# Fitting a minibinder to Stage V sporulation protein S

Stage V sporulation protein S, from Bacillota, presents a chemically mixed site. Aliphatic side chains on a helix adjoin aromatic ones on neighboring strands, with amides and charged groups among them. A binder has to cover nonpolar surface while accommodating polar groups that are costly to strip of water. All structures and binding effects described here came from computation rather than experiment.

Target sequence: MEVLKVSAKSTPNSVAGALAGVIRERGAAEIQAIGAGALNQSIKAIAIARGLSPQVELTSFVSQPLQIFKLRVKNEQR

Starting minibinder, 78 residues: SSFRDALRRFRKAARKLRKDQSAEDLLELAEAMEELYEEFKKENPSDEDVDRLDRFLAKTVRLALSKDATEEEFESIV

In silico complex, binder last:
């Protein structure tokens, strides 16, 4: 699973582009974010990616200690 | 009123996202989260208070986006 690390300073548009690329190449991607700011940028990035490719779908969300968030996104047709 | 209004906006966005994971709903959730943090910071919260809010937000987002979560599980936190 390709992992994209997102921070509070990440640009949602850039993350969305990388996310779309990984999903196209691998069928799925995992976003890892630390803290609510990074989580917020991740949700924006997923929204942008869905606007570009409506078949993109968030399939799971796992929260871990130390405010580590893992979001898995895939092409729903796969 | 502002923190309570922001919390209401966040809960509403999470409920809507549970029903329909559109790009618009994801974006509204992200905006509601930003507003909630902005209002929360005005209360001069401790690091412990910030951690509690982070965990609440993460759990709410997780349940709103989880296809496995029951309506009962979701309503127990919002």
């Amino acid at each position: 699973m390709e992992v994209l690390k997102v921070s509070a300073k990440s640009t949602p548009n850039s993350v969305a582009g990388a996310l779309a690329g990984v999903i196209r190449e691998r069928g799925a991607a995992e976003i890892q974010a630390i803290g609510a700011g990074a989580l917020n940028q991740s949700i924006k990035a997923i929204a942008i990616a869905r606007g570009l490719s409506p078949q993109v779908e968030l399939t799971s969300f796992v929260s871990q200690p130390l405010q580590i968030f893992k979001l898995r996104v895939k092409n729903e047709q796969r | 009123s502002s923190f309570r209004d922001a919390l209401r906006r966040f809960r509403k966005a999470a409920r809507k996202l549970r029903k329909d994971q559109s790009a618009e709903d994801l974006l509204e959730l992200a905006e509601a989260m930003e507003e909630l943090y902005e209002e929360f910071k005005k209360e001069n919260p401790s690091d412990e208070d910030v951690d509690r809010l982070d965990r609440f937000l993460a759990k709410t987002v997780r349940l709103a986006l989880s296809k496995d979560a029951t309506e009962e599980e979701f309503e127990s936190i919002v």

In the starting model, binder helix 2 lay along the target helix, with binder Glu34 forming a salt bridge to target Lys44. Binder helix 3 met target Leu58, Phe61, Gln67 and Phe69. Each candidate was made from, and compared with, the current lead, meaning the best design up to that point.

## Alanine 58 to leucine

Changing binder alanine 58 to leucine was favored by the calculation. From helix 3, alanine had reached only target Phe69, whereas leucine also met Gly35, Leu39 and Gln67. Nearby, binder Leu57 gained contact with target Ala36, and binder Val61 with target Leu39. The larger nonpolar side chain probably filled space between the target's helix and strands. This candidate became the current lead.

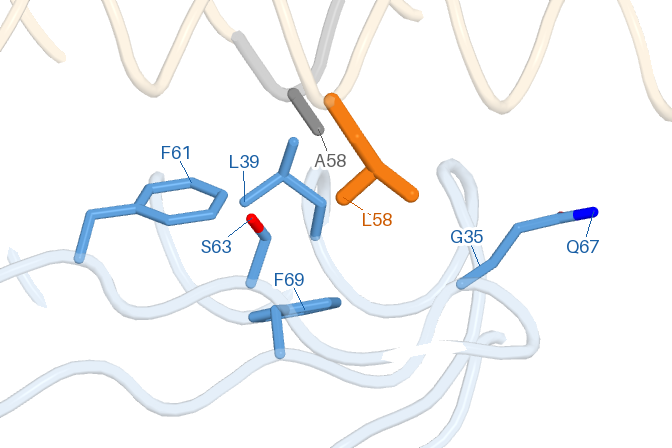
Alanine 58 to leucine, with the old side chain gray, the new one orange, and target Gly35, Leu39, Phe61, Ser63, Gln67 and Phe69 blue. Dashes in these pictures mark polar contacts in a single prediction; the text follows the consensus of the predictions, so the two can differ.

## Arginine 55 to glutamate

The calculation was essentially indifferent to arginine 55 to glutamate, in helix 3. Arginine had rested against target Gln67, which glutamate only grazed. Tolerance of a charge reversal suggested that neither this contact nor the positive charge contributed much. Arg55 was retained.

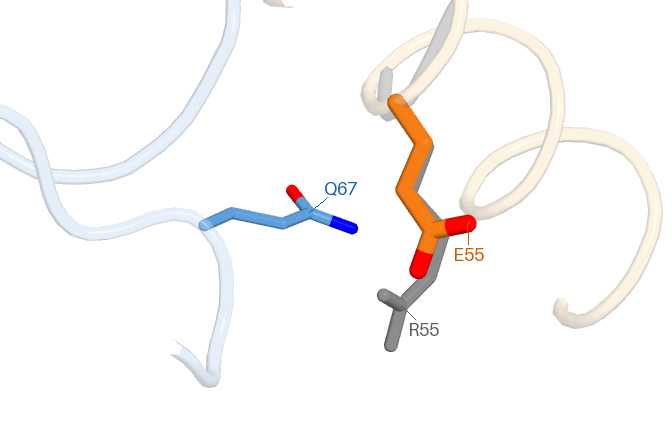
Arginine 55 to glutamate, shown with target Gln67.

## Alanine 30 to proline

Alanine 30 to proline, in helix 2, was disfavored. Proline kept alanine's contacts with target Ile43 and Lys44 and added Asn40, which binder Glu34 also reached, but binder Ala23 lost target Ala47. Proline lacks the amide hydrogen used in helical hydrogen bonding, so strain in the helix may have outweighed the added packing. The current lead stood.

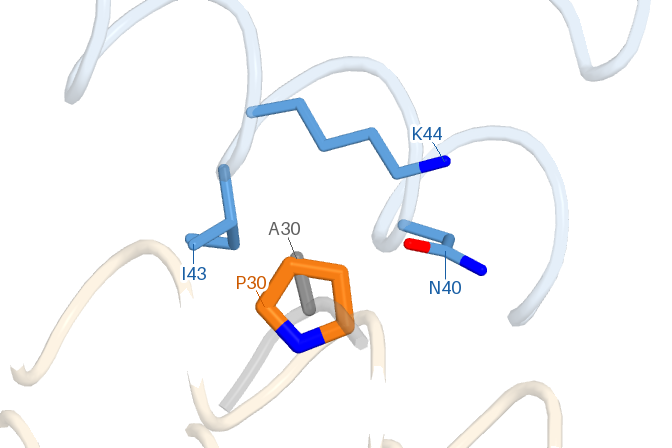
Alanine 30 to proline, beside target Asn40, Ile43 and Lys44.

## Alanine 30 to glutamate

Substituting alanine 30 to glutamate was strongly disfavored by the calculation. Alanine's methyl group had fitted against target Ile43 and Lys44, but with glutamate the binder could not be placed reliably. There were thus no trustworthy new contacts to interpret, although a long, charged side chain plausibly suited such close quarters poorly. Ala30 stayed.

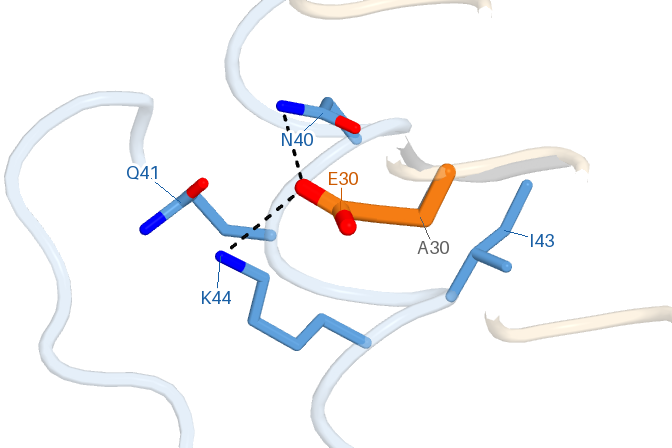
Alanine 30 to glutamate, with target Asn40, Gln41, Ile43 and Lys44.

## Glutamate 34 to leucine

The candidate carrying glutamate 34 to leucine, in helix 2, was heavily disfavored. The salt bridge to target Lys44 disappeared and the binder adopted a different pose, with leucine against target Ile43, Ile46, Ala47 and Leu58. These hydrophobic contacts belonged to a rearranged interface, suggesting that the charge pair had helped hold helix 2 in register. Glu34 was kept.

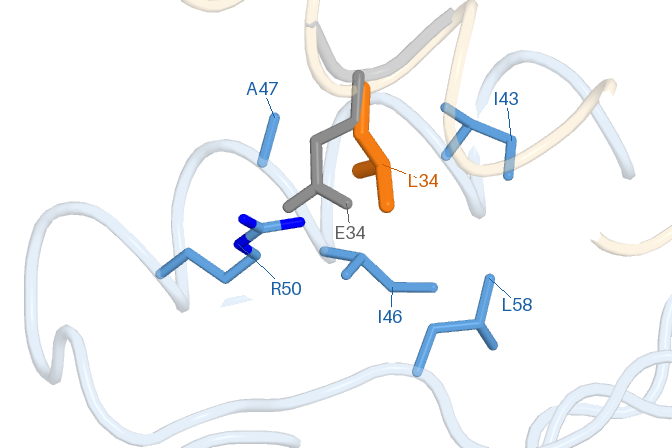
Glutamate 34 to leucine, with the old binder laid onto the new pose beside target Ile43, Ile46, Ala47, Arg50 and Leu58.

## Alanine 30 to glutamine and methionine 33 to threonine

Together, alanine 30 to glutamine and methionine 33 to threonine were strongly disfavored. In the current lead, Ala30 met target Ile43 and Lys44, while Met33, a turn along helix 2, met target Leu39 and Asn40. The candidate gave no dependable binding geometry and was dropped. Crowding by glutamine or the shorter reach of threonine could have been responsible, but their effects were not separable.

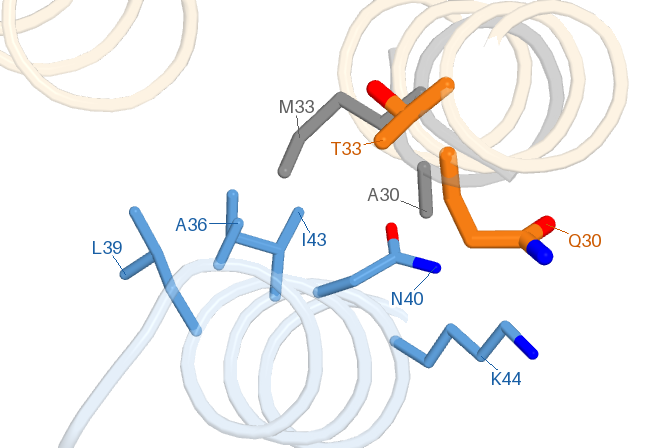
Alanine 30 to glutamine and methionine 33 to threonine, with target Ala36, Leu39, Asn40, Ile43 and Lys44.

## Aspartate 51 to threonine

Aspartate 51 to threonine, in helix 3, made little difference. Aspartate had hydrogen-bonded to target Gln67, whereas threonine found no consistent partner. Elsewhere, binder Glu34 gained packing against target Asn40. A hydrogen bond can be worth little when water readily replaces it, which may have been the case here. The substitution was not carried forward.

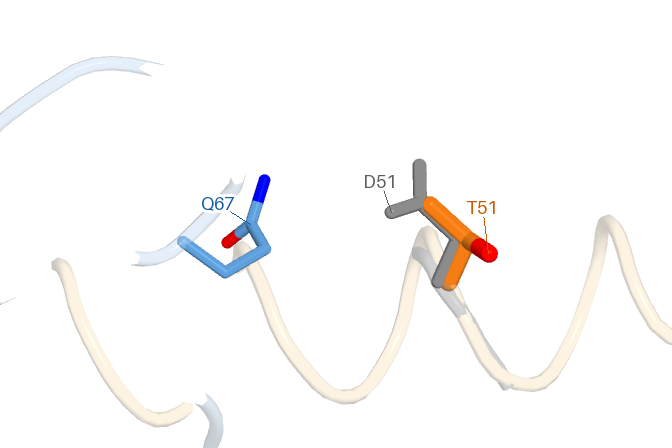
Aspartate 51 to threonine, shown with target Gln67.

## Leucine 65 to alanine

Shortening leucine 65 to alanine, in helix 3, was roughly neutral. Alanine still touched target Leu58. Binder Gln21 gained a hydrogen bond to that residue's backbone, binder Glu34 gained one to target Asn40, and binder Leu26 reached target Ile46. These adjustments may have offset the lost bulk. The current lead kept Leu65.

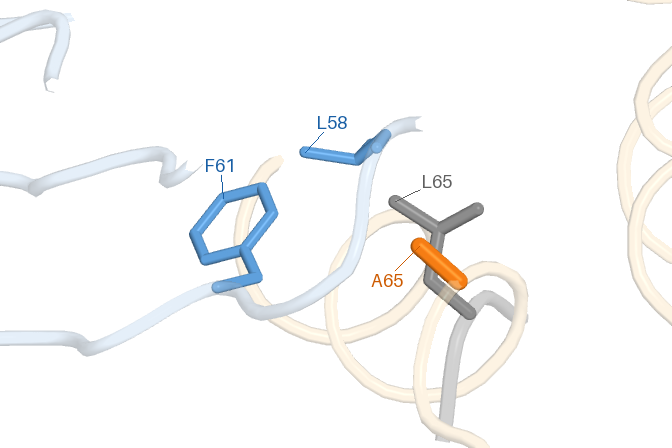
Leucine 65 to alanine, beside target Leu58 and Phe61.

## Leucine 65 to asparagine

With leucine 65 changed to asparagine, the design was sharply disfavored. Asparagine still lay against target Leu58 and added a hydrogen bond to its backbone, while binder Leu26 reached target Ile46. However, binder Leu58 exchanged target Gln67 for Phe61 and Ser63, and binder Ala23 and Leu57 lost target Ala47 and Ala36, respectively. Since alanine had been tolerated, polarity was a likelier cause than reduced size. The candidate was set aside.

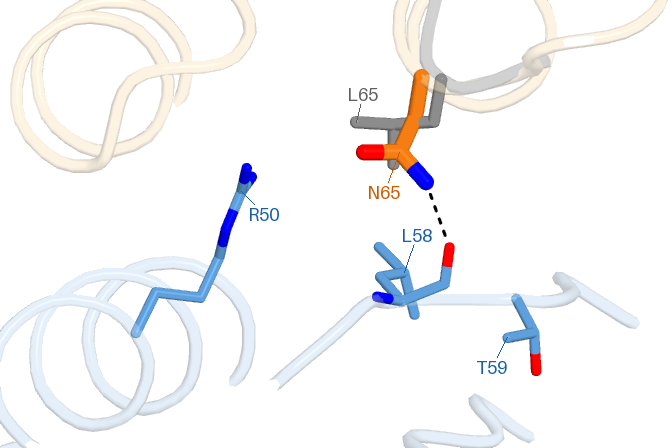
Leucine 65 to asparagine, with the old binder laid onto the new pose beside target Arg50, Leu58 and Thr59.

## Glutamine 21 to valine

Glutamine 21 to valine left the prediction about level. In the loop before helix 2, both residues hydrogen-bonded to target Arg50 through their own backbone, which probably explained why the side chain mattered so little. Gln21 remained.

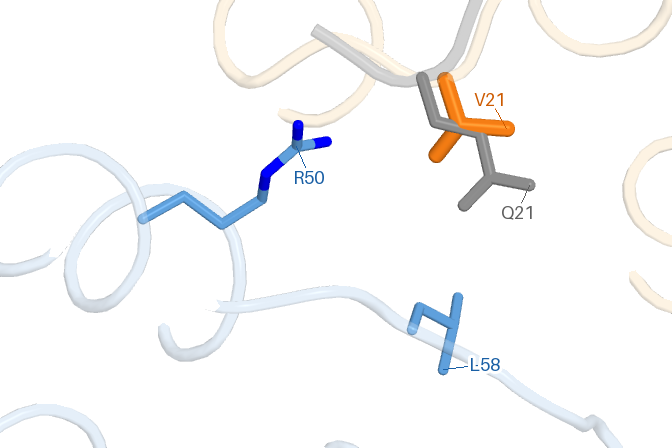
Glutamine 21 to valine, with target Arg50 and Leu58.

## Alanine 23 to tyrosine and arginine 55 to serine

Pairing alanine 23 to tyrosine with arginine 55 to serine was disfavored by the calculation. On helix 2, tyrosine kept the contact with target Ala47 and extended to Gly51. On helix 3, serine scarcely reached target Gln67, and binder Asp51 lost its hydrogen bond there. Earlier tolerance of weakened Gln67 contacts pointed toward tyrosine's bulk, without isolating it. Neither substitution was kept.

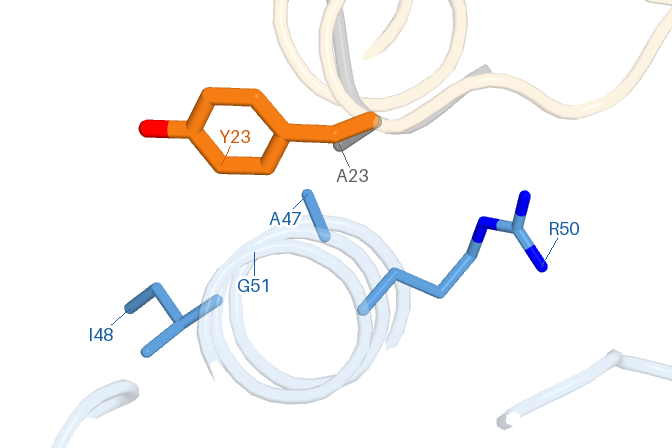
Alanine 23 to tyrosine, beside target Ala47, Ile48, Arg50 and Gly51.

## Glutamate 31 to aspartate and valine 61 to serine

The combination of glutamate 31 to aspartate and valine 61 to serine was favored. On helix 2, position 31 traded a glancing contact with target Asn40 for one with Lys44. On helix 3, serine only brushed target Leu39 and Phe61, where valine had packed.

Those local changes did not explain the result. However, binder Leu27 gained packing against target Lys44, and the backbone of binder Ala30 hydrogen-bonded to target Asn40, so helix 2 may have seated better. Neither substitution could be credited alone, and both entered the current lead.

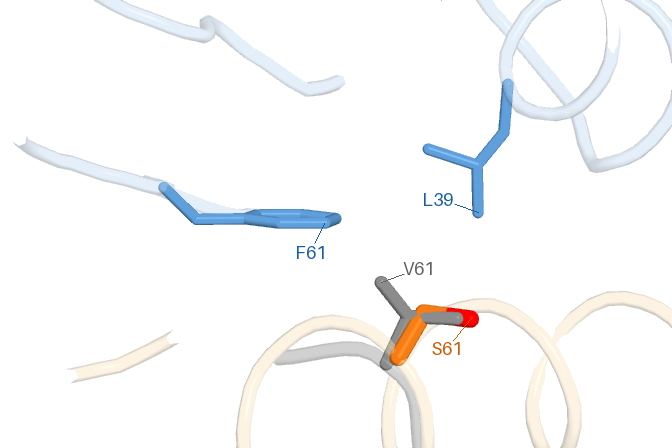
Valine 61 to serine, with target Leu39 and Phe61.

## Tyrosine 37 to methionine

Tyrosine 37 to methionine, in helix 2, was favored by the calculation. Tyrosine had touched target Ala36 in the starting design but had no persistent contact in the current lead. Methionine settled against target Ala36, Gly37 and Asn40. Binder Asp54 also gained packing with target Gly35 and Ala36 and a hydrogen bond to the Ala36 backbone. A flexible chain probably followed this surface of small residues better than a rigid ring. The candidate became the current lead.

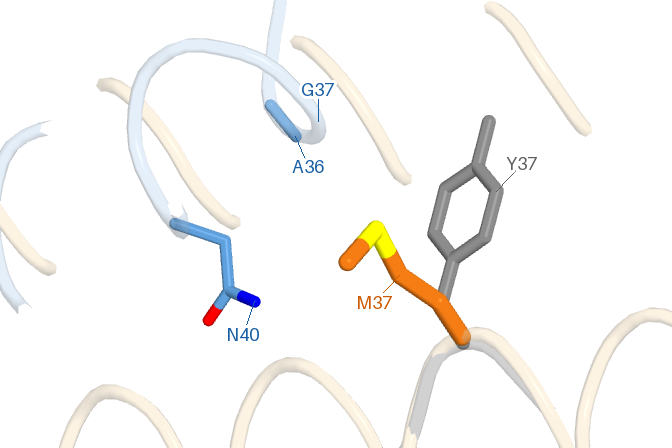
Tyrosine 37 to methionine, beside target Ala36, Gly37 and Asn40.

## Aspartate 51 to serine

Changing aspartate 51 to serine had no appreciable effect on the prediction. Like threonine, serine gave up the hydrogen bond to target Gln67 and made no lasting contact. Binder Leu58 gained target Ala36, while binder Leu27 lost target Lys44. The hydrogen bond again appeared dispensable, and the current lead was unchanged.

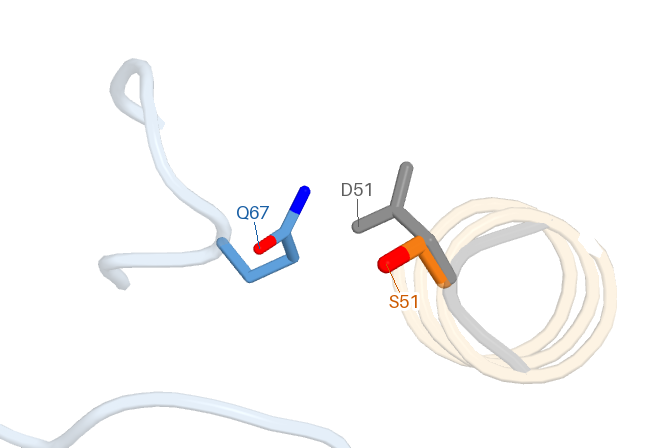
Aspartate 51 to serine, shown with target Gln67.

## Serine 22 to lysine and leucine 26 to glutamate

Serine 22 to lysine, made alongside leucine 26 to glutamate, was disfavored. Loop position 22 only skimmed target Arg50 before and after. On helix 2, glutamate formed a salt bridge with Arg50 but abandoned leucine's packing against target Ile43 and Ala47. Binder Leu27 lost target Lys44, although binder Ala23, Leu58 and Leu65 gained contacts. The charge pair may not have repaid the lost nonpolar packing, though a cost from lysine could not be excluded. Both substitutions were discarded.

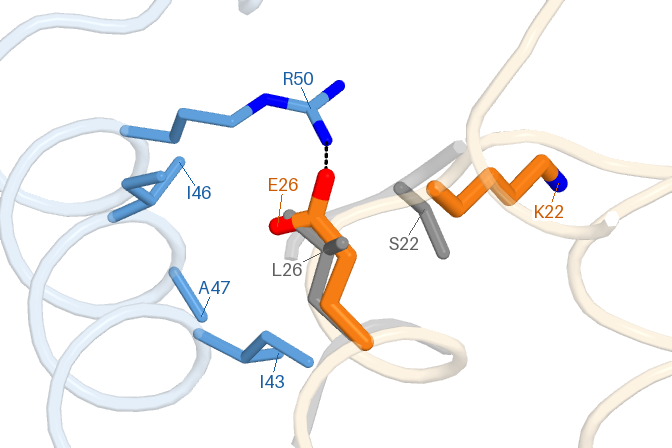
Leucine 26 to glutamate and serine 22 to lysine, with target Ile43, Ile46, Ala47 and Arg50.

## Alanine 23 to leucine and leucine 27 to alanine

The helix 2 exchange of alanine 23 to leucine and leucine 27 to alanine was disfavored. Leu23 met only target Ala47, as alanine had, while Ala27 lost leucine's hold on target Lys44 and Ala47. Binder Leu26 and Leu58 gained target Ile46 and Ala36, respectively, apparently without compensating. Either added bulk at 23 or lost packing at 27 could have mattered. The current lead stood.

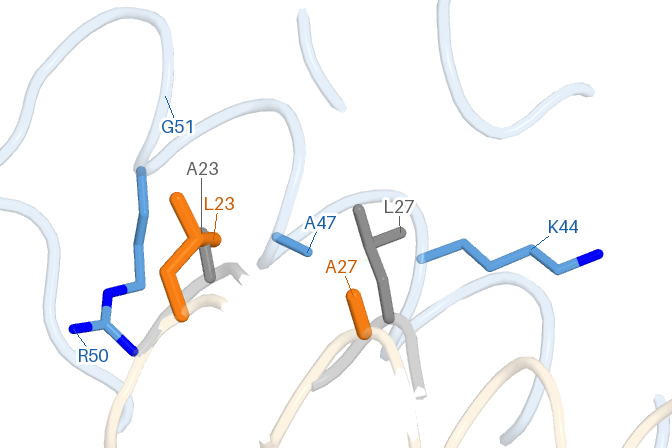
Alanine 23 to leucine and leucine 27 to alanine, with target Lys44, Ala47, Arg50 and Gly51.

## Leucine 26 to isoleucine

Leucine 26 to isoleucine was disfavored by the calculation. Both isomers contacted target Ile43 and Ala47, but with isoleucine, binder Ala23 lost target Ala47 and binder Leu27 lost target Lys44. Branching nearer the backbone may have disturbed the fit of these helix 2 neighbors. Leu26 was retained.

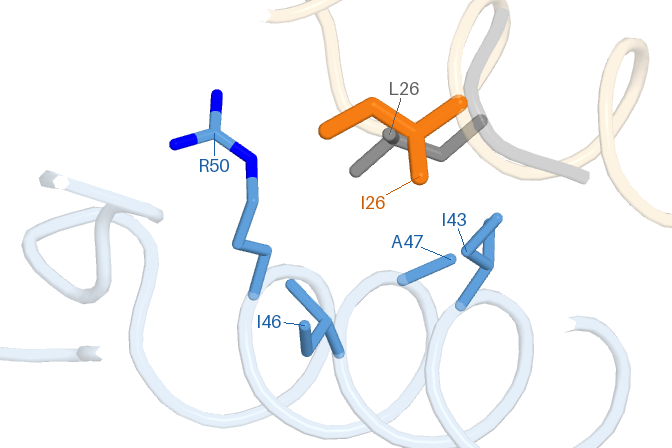
Leucine 26 to isoleucine, beside target Ile43, Ile46, Ala47 and Arg50.

## The design and its site

The best design combined alanine 58 to leucine, glutamate 31 to aspartate, valine 61 to serine and tyrosine 37 to methionine. The calculation strongly favored it over the start, and its interface was predicted with confidence.

Final sequence: SSFRDALRRFRKAARKLRKDQSAEDLLELADAMEELMEEFKKENPSDEDVDRLDRFLLKTSRLALSKDATEEEFESIV

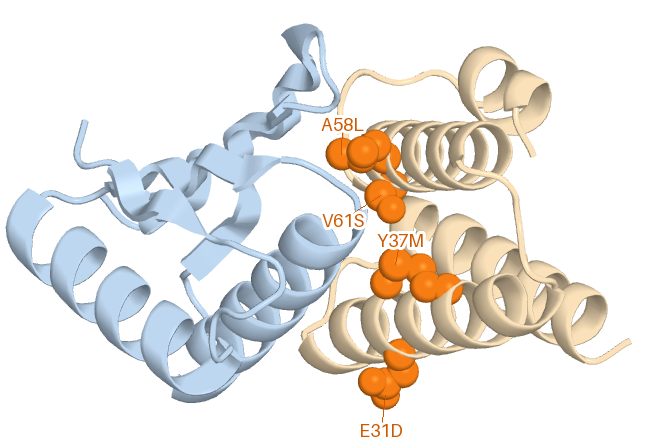
The final complex, with the target pale blue, the binder pale orange, and side chains that differ from the start as orange spheres.

The predictions favored a closely fitted nonpolar face on binder helix 2. Ala23, Leu26, Leu27 and Ala30 covered target Ile43, Lys44 and Ala47, the flexible Met33 and Met37 covered the target from Ala36 to Asn40, and acidic Glu34 paired with target Lys44. On helix 3, they favored leucine over alanine at binder position 58, between target Leu39 and Phe69, and accepted a large or small nonpolar residue at 65. Binder Asp31 and Ser61 were supported only as a pair, while positions 21, 51 and 55 tolerated the single substitutions tried.

The predictions argued against proline or a long polar side chain at binder position 30, leucine at 34, isoleucine at 26 and asparagine at 65. Less certainly, because they came in pairs, they also argued against bulk at 23, glutamate at 26 and shorter side chains at 27 and 33. Overall, they favored side chains that added packing while preserving the fit of helix 2 and its salt bridge to target Lys44.